Client: My target is the SbsA Ig-like domain-containing protein from Gemmata obscuriglobus: MALVGCGVGGTTVGVMFAPPPGPISPGGRAETRVTVRFGDAGDSWAGRTVKVSVRSPADVKVEPAESEVALDAKGAAVVRVYVTPDKAAPAGPRTLAITATGSGTASTTLNADVTVR

The starting design is a 93-residue minibinder: MKKKKLYFIDVALEGEGFLWVPFESSKSEKEVEKIVKKIDKESKKEVFKKLKKKVEVDFEGPLGPNYTMQQHGSKELEEAAKIVQKFIDKYLN

The predicted pose of the binder on its target:
Amino acid sequence: MALVGCGVGGTTVGVMFAPPPGPISPGGRAETRVTVRFGDAGDSWAGRTVKVSVRSPADVKVEPAESEVALDAKGAAVVRVYVTPDKAAPAGPRTLAITATGSGTASTTLNADVTVR
Amino acid sequence: MKKKKLYFIDVALEGEGFLWVPFESSKSEKEVEKIVKKIDKESKKEVFKKLKKKVEVDFEGPLGPNYTMQQHGSKELEEAAKIVQKFIDKYLN
Repeated sequence: MALVGCGVGGTTVGVMFAPPPGPISPGGRAETRVTVRFGDAGDSWAGRTVKVSVRSPADVKVEPAESEVALDAKGAAVVRVYVTPDKAAPAGPRTLAITATGSGTASTTLNADVTVR
Repeated sequence: MKKKKLYFIDVALEGEGFLWVPFESSKSEKEVEKIVKKIDKESKKEVFKKLKKKVEVDFEGPLGPNYTMQQHGSKELEEAAKIVQKFIDKYLN
């Protein structure tokens, strides 16, 4: 488990990625989940809106590529992201760069893989 | 035949934020939730003794087998999570 965040003032940013259970066929559409969480002890980030963005290689479409989501009472949110490799995409891993961005300097990026087959 | 499942907890430290702590256990979700409440009580004592801050440990549920996670914590928050990990190892692993 790798840790990246703003690092100051006790604010944490977490990103978790749940890939599809197996490889994605070229042209297939797979559901994934991104979970984000912001804050310190308590509810300081509850109800705030944060940005979740997903950058993909050119031969992989992601929907939505950008989302604004409201954080729940614990400072967390879940975003459904659909991943579709091009019909001509060669087999192999593809790295998604998933960035959660809050107000101020609170931000982190997770690099996570999906597999095309 | 018992299969280990992935779970995670939330460790929040007064004024510092939180970290997710994943772990494996063959115990059921209900058993893990009960044990995490015990871990919370014991962690509060030890973390306050060492760091003079209140910790909250909450069970968040199961994880899928292929999750990936990235997060950041202050030095004190990481120390609190290490203390909590010792109790996880004692009661759940």

How does it sit?

Consultant: Its fourth strand pairs with the target's backbone at V15 and F17. Binder F8, W20, L63, Y67 and M69 surround target M16, while binder F18 lies against target T12 and R37 to G39. Salt bridges join binder D10 to target R37, and binder D58 and E60 to target K74. All structures and outcomes here are computed predictions, with nothing measured in a lab.

Client: Binder Q70 pairs with target V15 and touches target L110. How does Q70V affect recognition?

Consultant: Predicted recognition improves, making this the current lead. The pose shifts, and valine keeps both contacts while adding packing against target V15. A branched, strand-favoring side chain probably suits this hydrophobic patch.

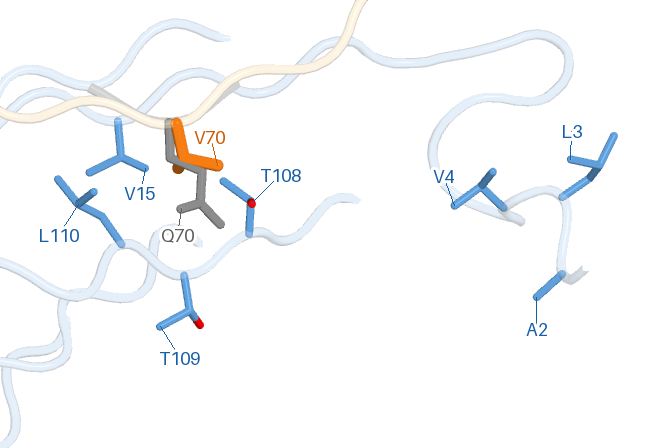
Q70V near target V15 and L110, with the old side chain gray, the new one orange and target residues blue. Here and below, any dashes link polar atoms that lie close in one sampled model; some don't hold up in repeat predictions, and the text doesn't count them.

Client: On strand 2, F18 covers target T12, R37, F38 and G39. Is binding worse or better with F18N?

Consultant: Neither; predicted binding is about the same, so F18 stays. Asparagine keeps packing against target R37 and makes backbone hydrogen bonds to it and T12, perhaps offsetting the lost ring.

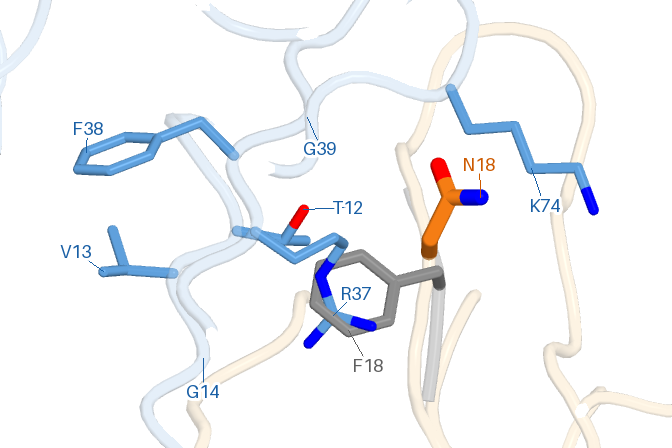
F18N beside target T12, R37, F38 and G39.

Client: F59 on strand 3 has no steady target contact, and loop residue Y67 now only grazes target F17 and P19. What's the outcome of F59L with Y67F?

Consultant: A reduction in predicted binding. F67 rests against target M16, L59 stays out of contact, and binder W20 loses target T35. Either the missing hydroxyl or altered packing within the binder could be responsible.

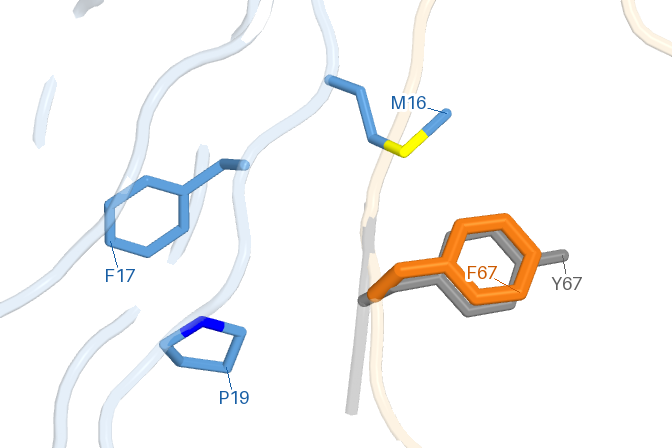
Y67F beside target M16, F17 and P19.

Client: F8 on strand 1 touches target M16, and loop residue N66 brushes target P19. Evaluate the effect of F8W with N66G on affinity.

Consultant: Predicted affinity increases, and both join the current lead. W8 spans target M16 and T35, G66 still brushes target P19, and binder Y67 settles onto target M16. The larger ring or a more flexible loop may help; this trial cannot separate them.

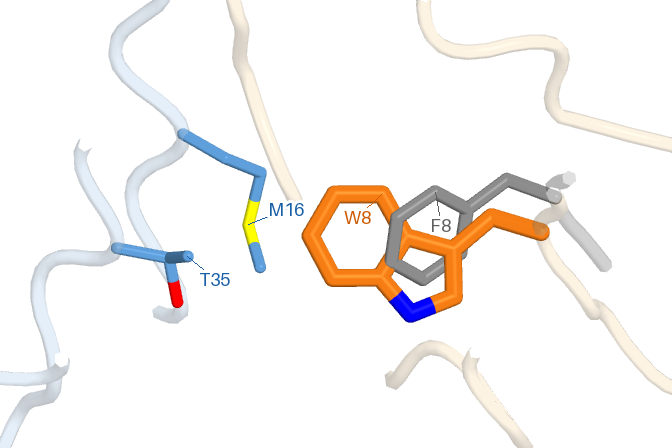
F8W beside target M16 and T35.

Client: A12 on strand 1 grazes target R37, while W20 on strand 2 covers target G14 to M16 and T35 to R37. Does A12E with W20F make a stronger or weaker binder?

Consultant: A far weaker one is predicted, with no reliable placement on the target. Phenylalanine may be too small to bridge both target strands, though the added charge could also hurt.

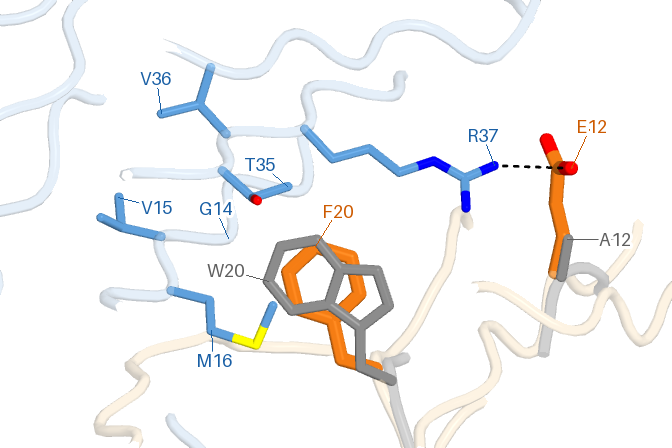
W20F and A12E near target M16, T35 and R37.

Client: D10 on strand 1 forms a salt bridge with target R37. Could you help me understand how D10P affects recognition?

Consultant: Predicted recognition suffers greatly, and no dependable pose emerges. Proline removes the charge and a backbone hydrogen-bond donor, so it may disrupt the binder's sheet as well as the bridge.

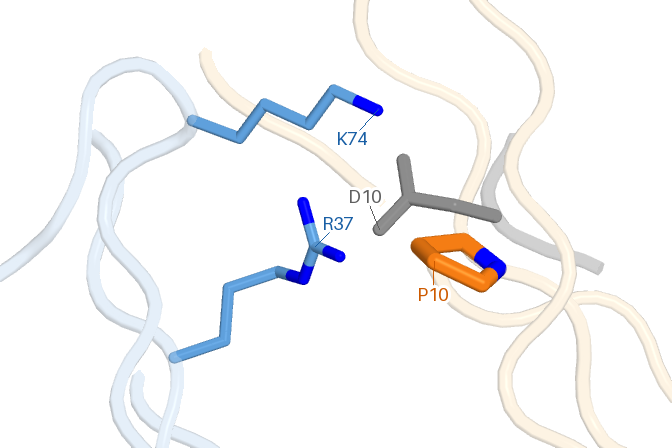
D10P with target R37 and K74.

Client: E60 on strand 3 bridges to target K74, and loop residue Q71 skims target V13 and G14. Is binding worse or better with E60L and Q71E?

Consultant: Far worse, as modelled. L60 only grazes target M16, and E71 target T12. The pose shifts and the strand pairing slips, moving binder T68 from target F17 to V15. The lost salt bridge may have helped hold that alignment.

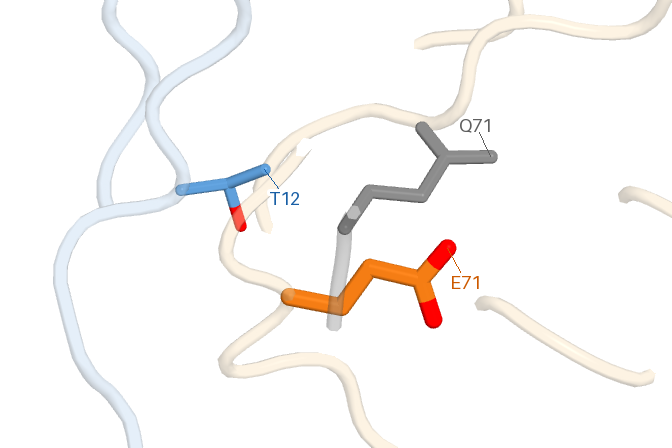
Q71E near target T12, with the old binder laid onto the new pose.

Client: E16 on strand 2 lightly touches target T12 and A41, as Q71 does target V13 and G14. What's the outcome of E16W with Q71F?

Consultant: A predicted reduction in binding. Neither ring makes more than glancing contact, while binder Y67 and V70 lose their packing against target M16 and V15, respectively. The added bulk apparently finds no pocket.

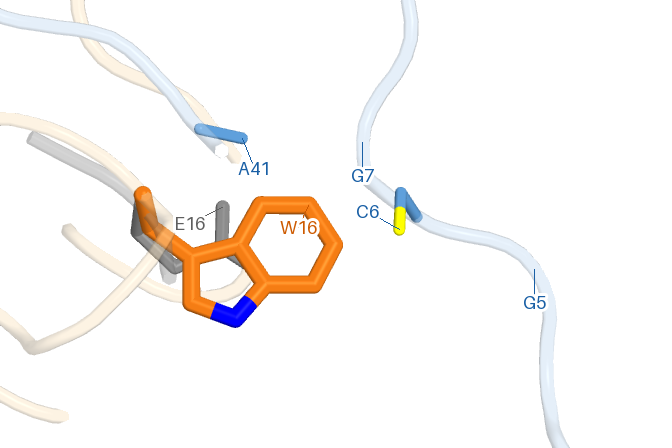
E16W near target G5, C6 and A41.

Client: Y67 now rests on target M16. Evaluate the effect of Y67S on affinity.

Consultant: Computed affinity decreases sharply. Serine merely skims target M16 to P19, and binder W8 loses target T35. New contacts near the target's N-terminus don't compensate, suggesting that tyrosine helps organize the packing around target M16.

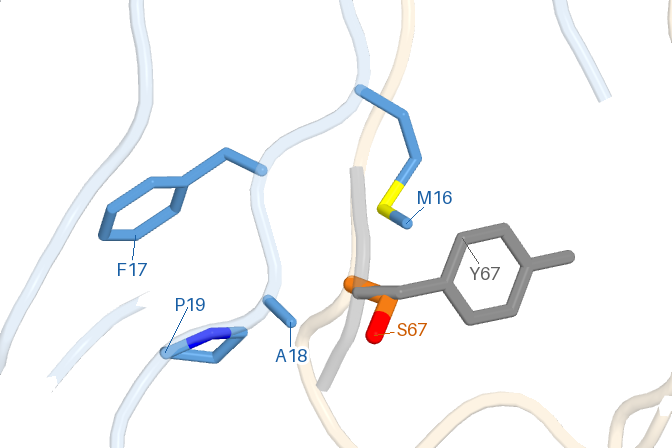
Y67S beside target M16, F17, A18 and P19.

Client: F18 and W20 both touch target R37, with W20 also covering target M16. Is the F18D, W20F variant stronger or weaker than the current lead?

Consultant: Far weaker in prediction, without a trustworthy pose. Lost aromatic surface is a likely cause. Both trials containing W20F lose the pose, which casts suspicion on it, though neither isolates it.

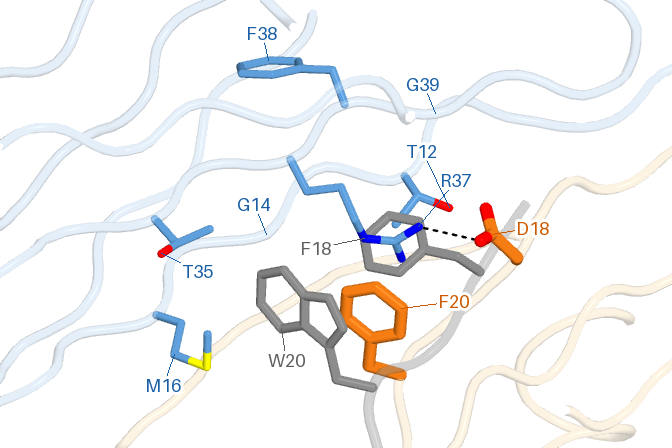
F18D and W20F near target T12, M16 and R37.

Client: E60 pairs with target K74, and Y67 lies against target M16. How do E60R and Y67L together affect recognition?

Consultant: Modelled recognition suffers badly. R60 hardly contacts target K74, plausibly because like charges repel. L67 reaches target M16 and A18, but binder L63 loses target M16 and binder W8 loses target T35, so either mutation may contribute.

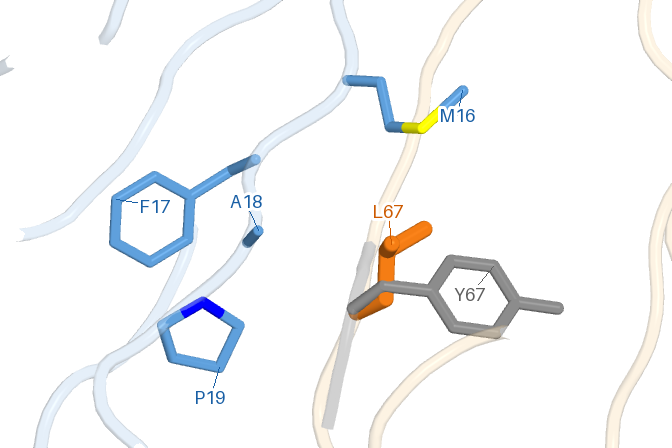
Y67L beside target M16 and A18.

Client: T68 on strand 4 pairs with target F17 and touches target L110, while L77 on helix 2 has no steady target contact. Is binding worse or better with T68S and L77V?

Consultant: Better, by prediction, and both enter the current lead. S68 keeps those contacts and adds target A112; V77 remains off the interface. Serine may let the strands fit more closely, or valine may adjust the binder's interior.

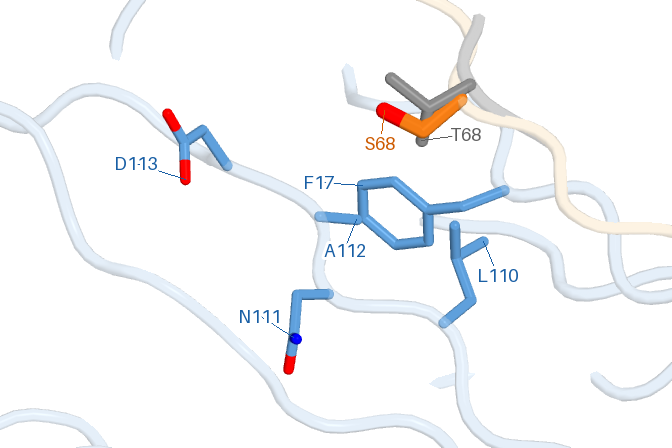
T68S beside target F17, L110 and A112.

Client: M69 on strand 4 touches target M16, and Q71 skims target V13 and G14. What's the outcome of M69N with Q71N?

Consultant: A reduction in expected binding. Both asparagines keep those contacts, but binder W20 loses target T35 and V36, and binder F18 loses target G39, despite gains at target D40 and A41. A polar residue may fit poorly beside target M16.

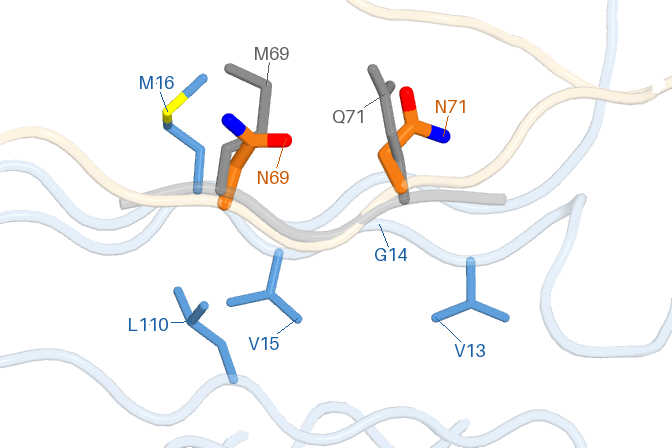
M69N and Q71N near target V13, G14 and M16.

Client: In the loops, L63 leans on target M16 and G73 grazes target T12. Evaluate the effect of L63V with G73D.

Consultant: Predicted affinity decreases steeply. Their own contacts look unchanged and don't explain it. Elsewhere, binder S68 loses its packing with target L110 and A112, so perhaps replacing glycine or shortening leucine disturbs the strand between them.

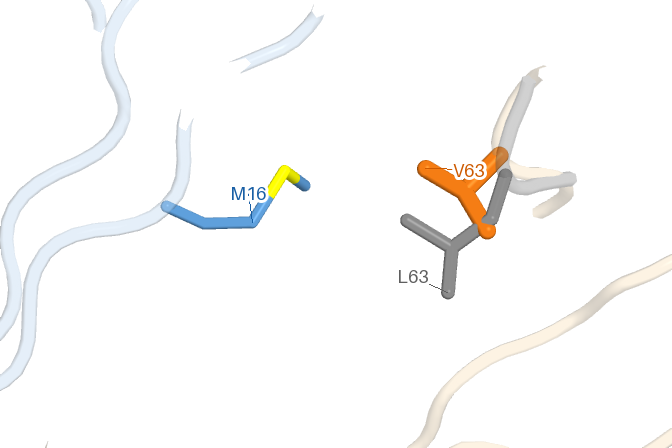
L63V beside target M16.

Client: G66 brushes target P19, and Y67 sits against target M16. Does G66R with Y67H give a stronger binder or a weaker one?

Consultant: A much weaker one, as computed. R66 hydrogen-bonds to the backbone of target P20 and P21, but H67 scarcely reaches target M16. The new bonds seemingly cannot replace tyrosine's packing or glycine's flexibility.

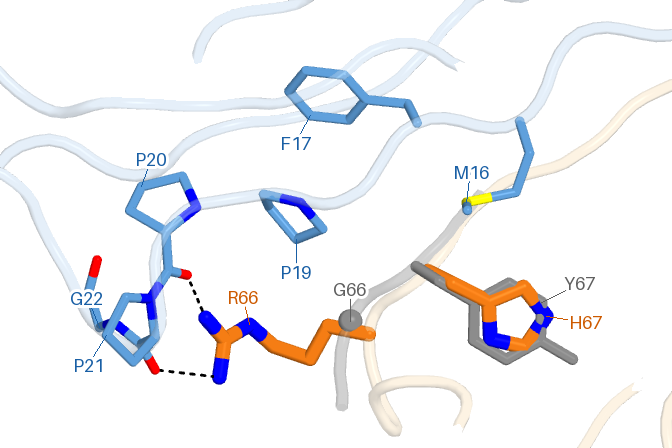
G66R and Y67H near target M16, P20 and P21.

Client: W8 spans target M16 and T35, while Q71 skims target V13 and G14. What do W8M and Q71L do to recognition?

Consultant: Predicted recognition suffers. M8 only grazes target M16, L71 finds no firm contact, and binder W20 loses target T35 and V36. A broad ring at binder position 8 probably supports the neighboring packing, though W8M isn't tested alone.

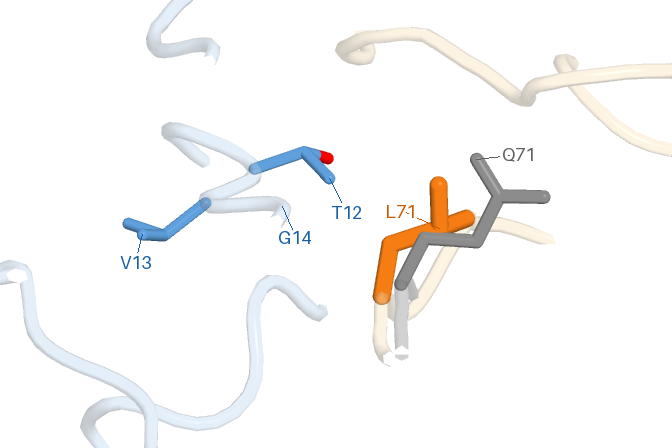
Q71L beside target T12, V13 and G14.

Client: F18 now covers target T12, G14 and R37 to G39. Is binding worse or better with F18L?

Consultant: Worse, in the prediction. Leucine makes backbone hydrogen bonds to target T12 and R37 but packs only against the latter, and binder W8 loses target T35. Asparagine makes the same local contacts without penalty in an earlier lead, so those alone don't explain the drop.

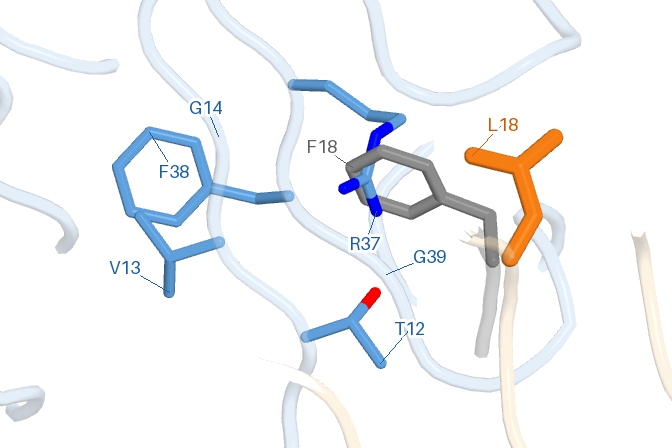
F18L beside target T12, G14 and R37.

Client: F18 covers that same patch, and D58 on strand 3 bridges to target K74. What's the outcome of F18Y with D58Q?

Consultant: A large reduction in predicted binding. Y18 retains only target R37 and G39, and Q58 trades the salt bridge for a hydrogen bond to target K74. Reduced packing and lost charge could both matter.

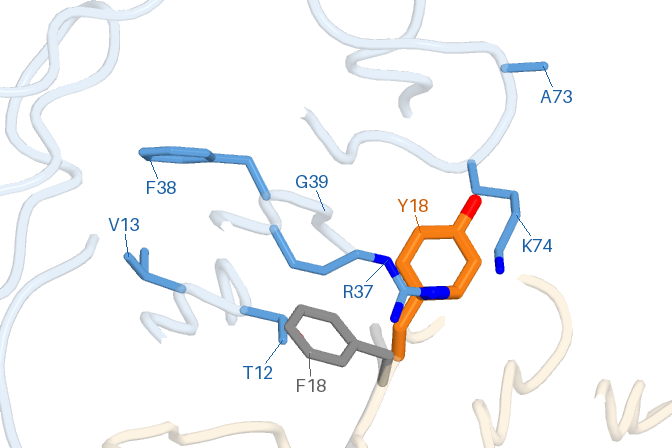
F18Y near target R37, G39 and K74.

Client: Which design comes out best, and what does this target want?

Consultant: The lead from trial 12, carrying F8W, N66G, T68S, Q70V and L77V, is predicted to bind far better than the start, with a confidently modelled interface: MKKKKLYWIDVALEGEGFLWVPFESSKSEKEVEKIVKKIDKESKKEVFKKLKKKVEVDFEGPLGPGYSMVQHGSKEVEEAAKIVQKFIDKYLN

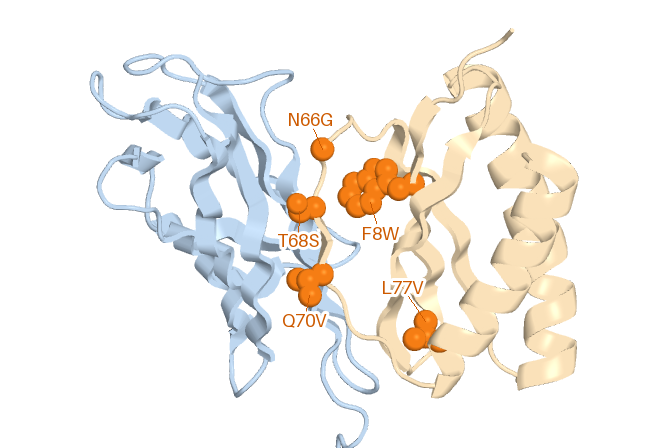
The final complex, with the target pale blue, the binder pale orange and side chains that differ from the start as orange spheres.

Consultant: The predictions favor a binder strand paired with target V15 and F17, carrying compact side chains at 68 and 70 against the patch around target L110. Valine at 70 is the only gain traced to a single mutation.

Around target M16, they favor a hydrophobic cluster of binder W8, W20, L63, Y67 and M69, with large aromatics at 8, 20 and 67. Binder position 18 does well with phenylalanine, though asparagine is tolerated in an earlier lead. They also favor acidic side chains at binder 10, facing target R37, and at 58 and 60, facing target K74.

They disfavor proline at binder position 10 and serine at 67. With less certainty, because those mutations come in pairs, they also disfavor shrinking the tryptophans, removing the acids facing target K74, or adding bulk at peripheral binder positions 16 and 71. Extra contacts at the rim tend not to make up for lost packing at the center.